The binder, a nanobody, covers a mostly helical surface of a bacterial DUF1858 domain-containing protein, where nonpolar side chains lie among glutamines and glutamates. The structures and binding changes described here come from a computer model's assessment of predicted interfaces, not from measurements.

Target: MAKITKDTGIIDAVQEHPEIIEVFQEYGLGCIGCMAANFETIGEGAGAHGLDVDALIEDINKKISE

Starting nanobody: DVQLVESGGGLVQAGGSLRLSCAASGFTSDNQLDYWGRQAPGKGREWVSGISAKTGKTAYASSVKGRFTISRDNAKNTLYLQMNNLKPEDTALYYCARLIFSKPPLEYWGQGTQVTVSS

This is the structural model for those sequences.
Amino acid sequence: MAKITKDTGIIDAVQEHPEIIEVFQEYGLGCIGCMAANFETIGEGAGAHGLDVDALIEDINKKISE
Amino acid sequence: DVQLVESGGGLVQAGGSLRLSCAASGFTSDNQLDYWGRQAPGKGREWVSGISAKTGKTAYASSVKGRFTISRDNAKNTLYLQMNNLKPEDTALYYCARLIFSKPPLEYWGQGTQVTVSS
């Protein structure tokens, strides 16, 4: 199973795994287009929002494994 | 003149079914992710289901998996959400959205269609 990391591109991730939008919304990231317009990677976007990037990545990979 | 217009909402008894439609017009890109979201009164927006135009992959929120089905009719440029076994907690304004993978990425939302599930 492909593994998402903090260096994975936001657009690539949502194209391959649309379900991660749910995880982004749970973390308060409701406008994916806005995030992808300003940041290339998940780590950059989450970090800029003050989120726990490691926790976010863990939750994303759990979601993909379901 | 891009536009997303939802339809198919209404009042339905618990256990019932509805099919929502989202008609897209004016878009020139075919590289996108389409999705349904919903917003219940007094709550934040909740992602419901998505479909990638590039990969064809579909995905569902845990709360609707097994009950809702997303699909597209490319000839009509229309997104559908089939909702079965509806519950009162599904009551919300349902909206479709299109995330276009341009530079910069652009996201568009429809105005929404109300779904009300009575117990």

Numbering runs sequentially along each chain rather than by an antibody scheme. Every substitution is in the binder, and each trial is compared with the parent, the best design so far.

Q: Asp30, in the CDR1 loop, has no stable contact with the target. Is Asp30Leu a gain, a loss, or a wash?

A: A predicted wash, so the parent stays. Leucine finds no lasting partner either, which probably explains why losing the charge matters little.

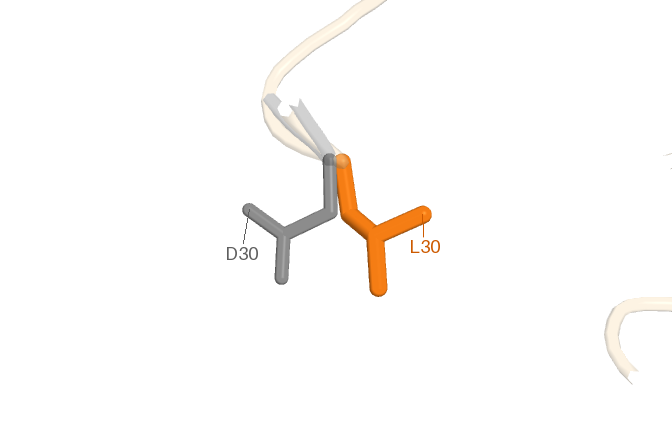
Asp30Leu, with the old side chain gray and the new one orange; target residues, blue in other close-ups, are too distant to appear. In every panel, a dashed line is a polar contact in that particular model; only those that persist from model to model count as bonds in the text.

Q: Ser52 in CDR2 grazes the target's Gln15 and Pro18. Would the Ser52Ala variant lose grip?

A: No, its predicted grip tightens, and it becomes the parent. Ala52 rests against target Gln15 and binder Lys57 reaches target Pro18, although the binder's Leu33, Trp47 and Phe101 each give up some packing. A methyl group may suit this spot better than a hydroxyl, which is costly to shield from water without a hydrogen-bond partner.

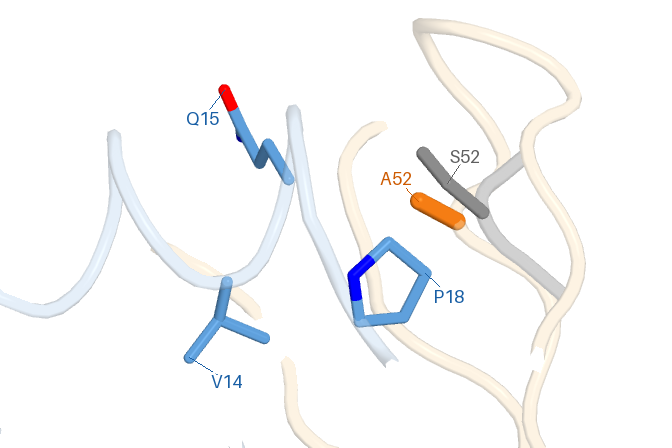
Ser52Ala beside target Val14, Gln15 and Pro18.

Q: Ala59 in CDR2 lies against target Pro18 and Glu19. Does Ala59Ile favour or disfavour binding?

A: It disfavours binding in the model and is dropped. Isoleucine touches the same residues and CDR3 gains contacts, but CDR2 loses packing and a hydrogen bond at target Gln15, plus its salt bridge to target Glu16. The added bulk may lever that loop away.

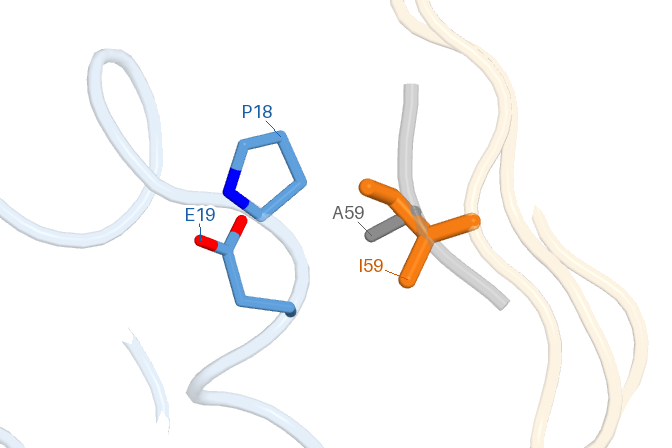
Ala59Ile beside target Pro18 and Glu19.

Q: Ala52 rests on target Gln15, while Glu107 in CDR3 skims target Cys31 and Gly33. Is the effect of Ala52Asp with Glu107Tyr on affinity positive, negative, or null?

A: Strongly negative, by prediction, so neither is kept. The model cannot place this binder reliably, leaving no contacts to interpret. Burying a charge at position 52 could be costly, but the tyrosine may also be responsible.

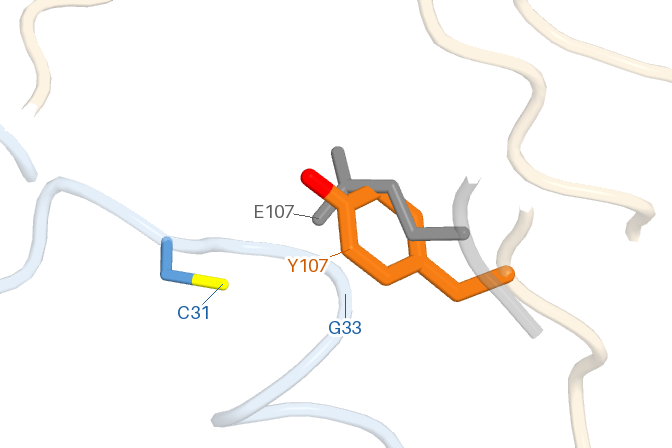
Glu107Tyr with target Cys31 and Gly33.

Q: Lys57 in CDR2 touches target Pro18 and Glu16, forming a salt bridge with the latter, and Pro105 in CDR3 covers target Ala36 and Ala37. What's the verdict on Lys57Asn with Pro105Val?

A: Favourable: predicted binding improves, and both carry forward. Asn57 hydrogen-bonds to the backbone of target Glu16 and still meets Pro18, while Val105 covers the same alanines. Binder Lys54 now reaches target Gln15, and binder Phe101 reaches target Ala36. This trial alone cannot divide the credit.

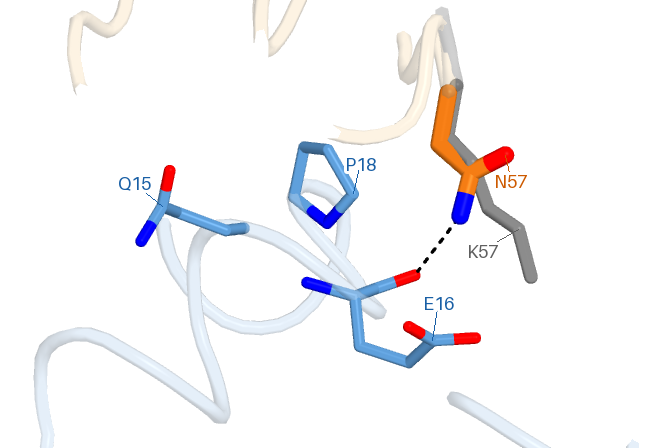
Lys57Asn near target Gln15, Glu16 and Pro18.

Q: Asn57 holds the target's Glu16 backbone and touches its Pro18. What is the reversal, Asn57Lys, likely to do to binding?

A: Likely nothing, the model says, so Asn57 stays. Lysine keeps both contacts and restores the salt bridge without evident benefit. That points to Pro105Val as the source of the preceding gain, perhaps because valine frees the CDR3 backbone from proline's ring.

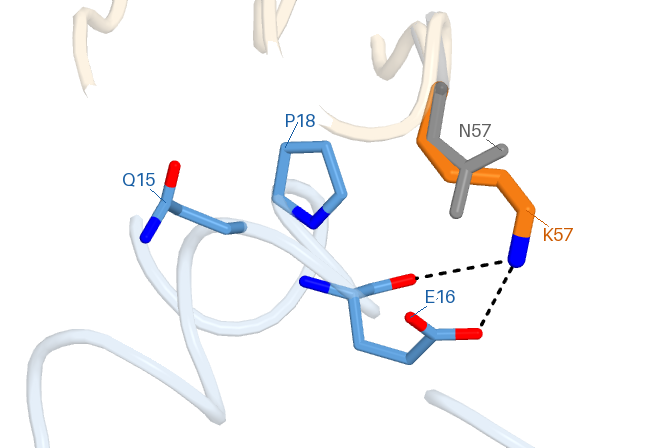
Asn57Lys near target Gln15, Glu16 and Pro18.

Q: Asn31 in CDR1 only brushes target Gln15, as Glu107 does target Gly33. Asn31Met with Glu107Leu: gain, loss, or wash?

A: A large predicted loss, and the pair is discarded. Met31 still brushes target Gln15, and Leu107 has no stable partner. These small contact changes do not explain the drop.

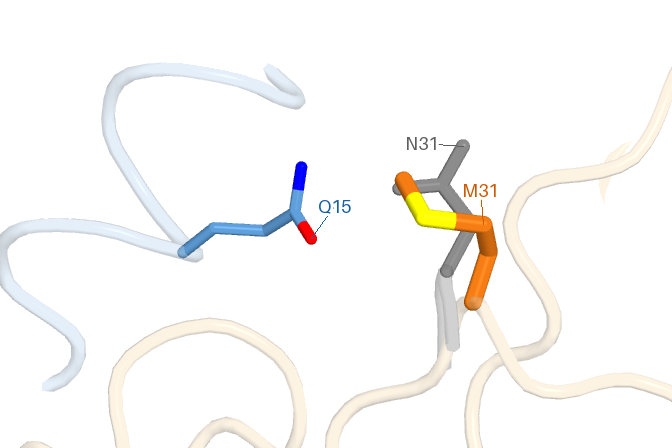
Asn31Met with target Gln15.

Q: Thr55 in CDR2 hydrogen-bonds to the target's Gln15 backbone, and Phe101 in CDR3 presses on target Ile11, Gln15 and Ala36. Would a variant with Thr55Asn and Phe101Thr lose grip?

A: Yes, its modelled grip loosens, and the parent stands. Asn55 keeps the backbone bond and adds a hydrogen bond to target Glu16. Thr101 bonds to target Gln15 but misses Ala36, and binder Ser62 loses its bonds to target Glu22 and Lys63. New polar bonds may not repay the loss of an aromatic ring, though neither substitution is tested alone.

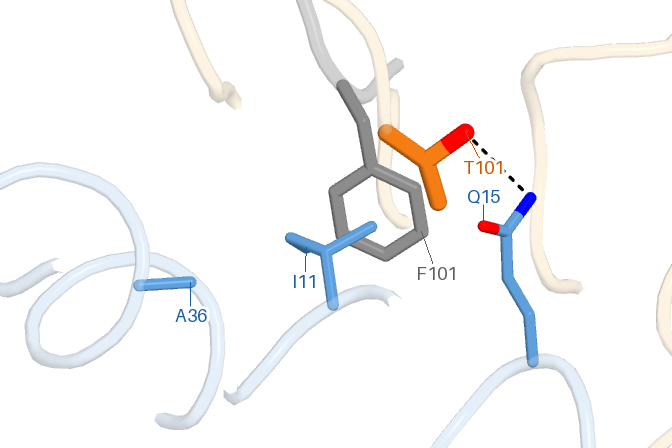
Phe101Thr among target Ile11, Gln15 and Ala36.

Q: Leu33 in CDR1 just reaches target Val14 and Ile21, and Ala52 sits against target Gln15. Does Leu33Tyr with Ala52Arg favour or disfavour binding?

A: It heavily disfavours predicted binding and is set aside. No trustworthy bound arrangement emerges. Arginine may be too large for the space alanine occupies, but the tyrosine cannot be cleared of blame.

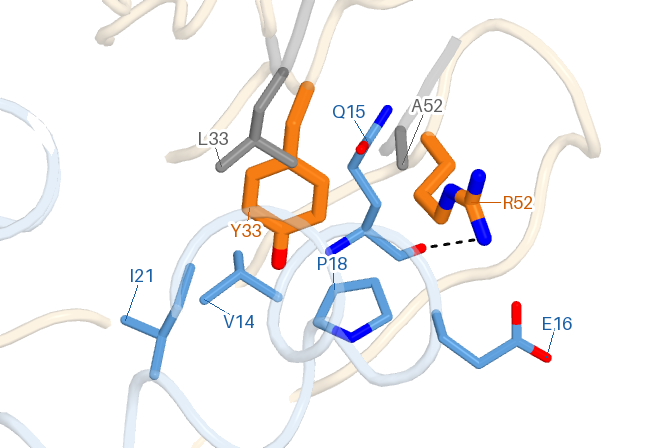
Ala52Arg and Leu33Tyr with target Val14, Gln15, Glu16, Pro18 and Ile21.

Q: Phe101 spans target Ile11, Gln15 and Ala36. Is the effect of Phe101Leu on affinity positive, negative, or null?

A: Negative, as computed, so phenylalanine remains. Leucine keeps target Ile11 and Gln15 but, like threonine, falls short of Ala36, while binder Val105 picks up target Gly33. Being nonpolar seems insufficient here, and the ring's reach probably matters.

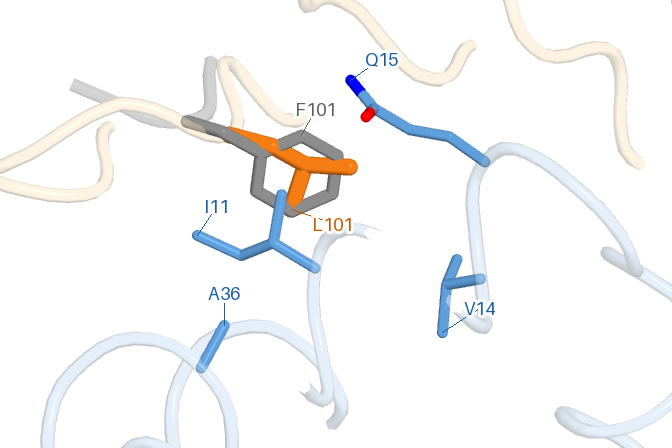
Phe101Leu among target Ile11, Val14, Gln15 and Ala36.

Q: Asn31 makes only glancing contact with target Gln15. What is Asn31Ala likely to do to binding?

A: Likely diminish it sharply, according to the model, so Asn31 stays. Ala31 has no lasting contact, and CDR3 shifts: Leu99 leaves target Gly33 and Phe101 leaves target Ala36, while binder Val105 and Glu107 gain contacts. Asparagine may support the shape of the binding loops, which would also fit the loss with Met31.

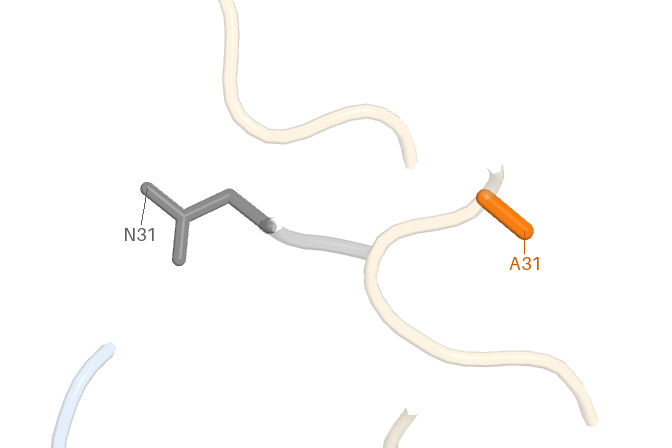
Asn31Ala, with the old binder overlaid on the new pose and no target residue near enough to draw.

Q: Leu33 lightly touches target Val14 and Ile21, and its CDR1 neighbour Tyr35 has no stable target contact. What's the verdict on Leu33Phe with Tyr35Asn?

A: Favourable, with stronger predicted binding, and this becomes the parent. Phe33 lies across target Val14, Pro18 and Ile21, Asn35 grazes that Ile21, and binder Phe101 regains target Val14. The new ring may fill the nonpolar patch better, or removing the bulky tyrosine may let the surfaces settle together.

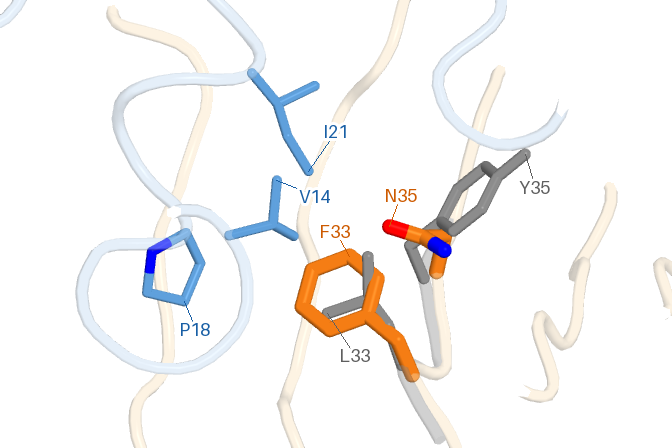
Leu33Phe and Tyr35Asn beside target Val14, Pro18 and Ile21.

Q: Asn31 brushes target Gln15, and Asn57 meets the target's Glu16 backbone and Pro18. Are Asn31Asp and Asn57Lys together a gain, a loss, or a wash?

A: A computed wash, leaving the parent unchanged. Asp31 keeps the light contact, and Lys57 adds its salt bridge to target Glu16. Aspartate closely matches asparagine in shape, so it may preserve a structural role that alanine cannot.

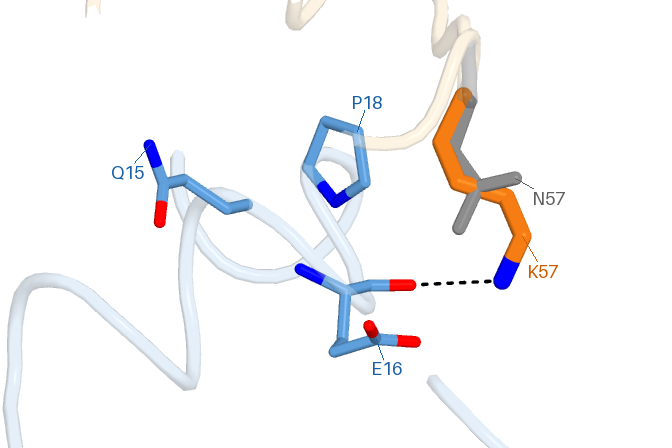
Asn57Lys with target Gln15, Glu16 and Pro18.

Q: Phe33 covers target Val14, Pro18 and Ile21, while Leu99 in CDR3 leans on target Ile32 and Gly33. Would Phe33Tyr with Leu99Lys cost the binder its grip?

A: Yes, its predicted grip loosens greatly, and neither is kept. The model finds no dependable way to seat the binder. Both substitutions bring polar groups to nonpolar surfaces, so either could be at fault.

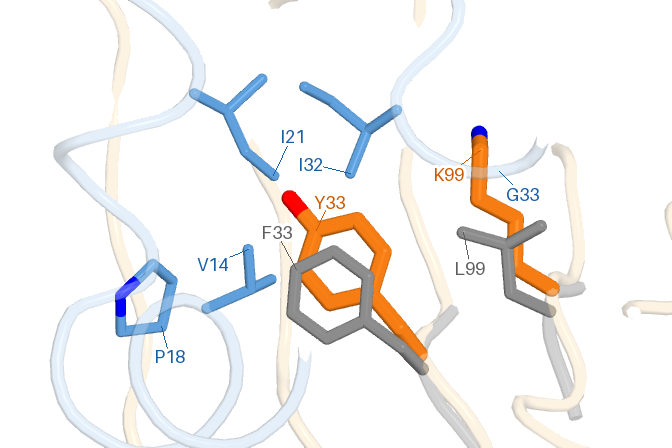
Phe33Tyr and Leu99Lys with target Val14, Pro18, Ile21, Ile32 and Gly33.

Q: Asn31 skims target Gln15, and Phe33 rests on target Val14, Pro18 and Ile21. Does Asn31Asp with Phe33Leu favour or disfavour binding?

A: It does neither in the prediction, so the parent holds. Asp31 still skims target Gln15, Leu33 packs only against target Pro18, and binder Thr55 loses its packing on target Gln15. The ring seems dispensable, hinting that Tyr35Asn contributes to the earlier gain.

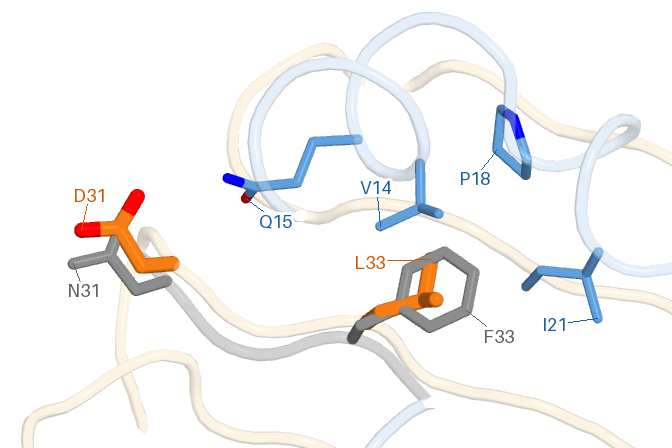
Phe33Leu and Asn31Asp near target Val14, Gln15, Pro18 and Ile21.

Q: Phe33 occupies that same nonpolar patch, and Asn57 contacts target Glu16 and Pro18. Is the effect of Phe33Leu with Asn57Lys on affinity positive, negative, or null?

A: Null, as modelled, and the pair is not adopted. Leu33 retains only target Val14, which binder Phe101 releases, and Lys57 forms its salt bridge. The effects could cancel, but earlier trials suggest each is simply tolerated.

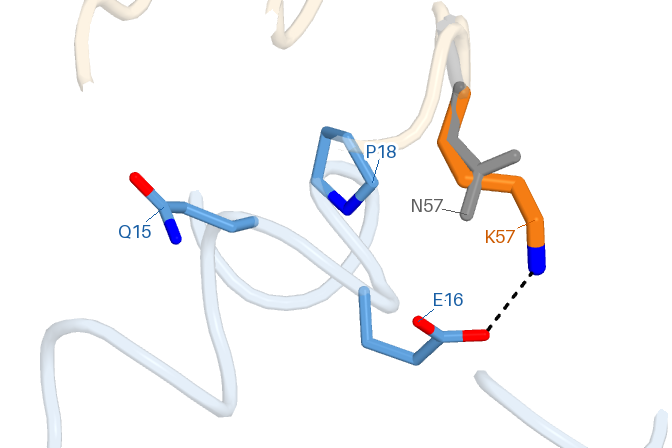
Asn57Lys beside target Gln15, Glu16 and Pro18.

Q: Asp30 now grazes target Gln15, while Asn57 bonds to the target's Glu16 backbone and touches Pro18. What's the verdict on Asp30Leu with Asn57Lys?

A: Neutral. Predicted binding is about unchanged, and the parent stays. Leu30 remains at the fringe, and Lys57 again pairs with target Glu16. Competition from water may leave that salt bridge worth little.

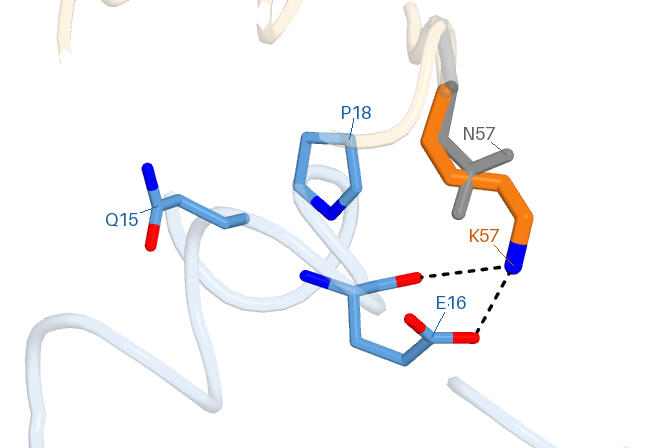
Asn57Lys alongside target Gln15, Glu16 and Pro18.

Q: Asp30 just reaches target Gln15, and Phe33 spans target Val14, Pro18 and Ile21. What is Asp30Leu with Phe33Leu likely to do to binding?

A: Likely nothing, by prediction, so neither carries forward. Leu30 stays peripheral and Leu33 touches target Val14. Binder Phe101 loses that valine, while framework Trp47 gains target Pro18, perhaps making up for the smaller side chain.

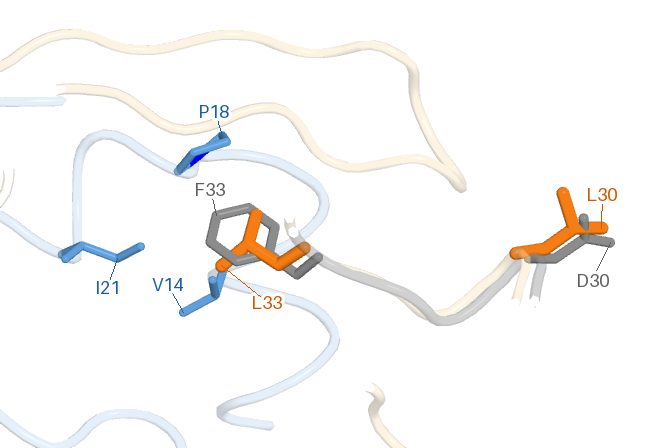
Phe33Leu and Asp30Leu with target Val14, Pro18 and Ile21.

The best design overall carries Leu33Phe, Tyr35Asn, Ser52Ala, Lys57Asn and Pro105Val. It is predicted to bind far better than the starting nanobody, with moderate confidence in its modelled interface.

Final nanobody: DVQLVESGGGLVQAGGSLRLSCAASGFTSDNQFDNWGRQAPGKGREWVSGIAAKTGNTAYASSVKGRFTISRDNAKNTLYLQMNNLKPEDTALYYCARLIFSKPVLEYWGQGTQVTVSS

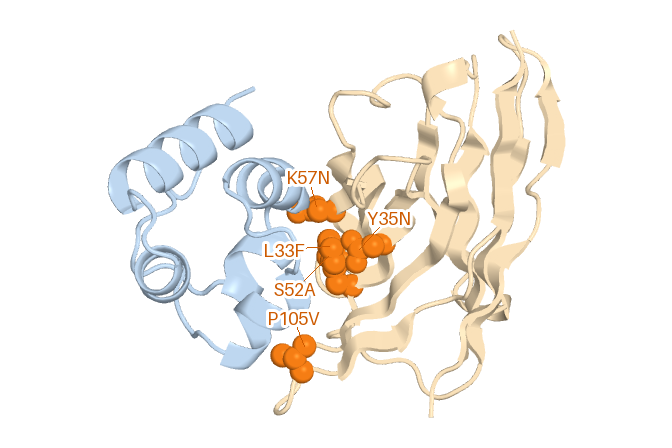
The whole final complex, with the target pale blue, the binder pale orange and the side chains that differ from the start as orange spheres.

For this target, the predictions favour nonpolar packing from CDR1 and CDR3: phenylalanine at binder position 101 reaching from target Ile11 to Ala36, valine at 105 over target Ala36 and Ala37, and phenylalanine or leucine at 33, accompanied by asparagine at 35. Binder Leu99 covers target Ile32 and Gly33. In CDR2, they favour small alanines at 52 and 59, with Thr55 bonding to the target's backbone and either asparagine or lysine at 57. Framework Trp47 and Ser62 also contact the target but are untested. Binder position 30 tolerates leucine, whereas 31 appears to need asparagine or the similar aspartate despite its faint contact.

The predictions argue against bulk at binder position 59, a smaller side chain at 101 and alanine at 31. Charges at 52 or 99, tyrosine at 33 and large hydrophobic residues at 107 are also suspect, though that evidence comes only from paired substitutions.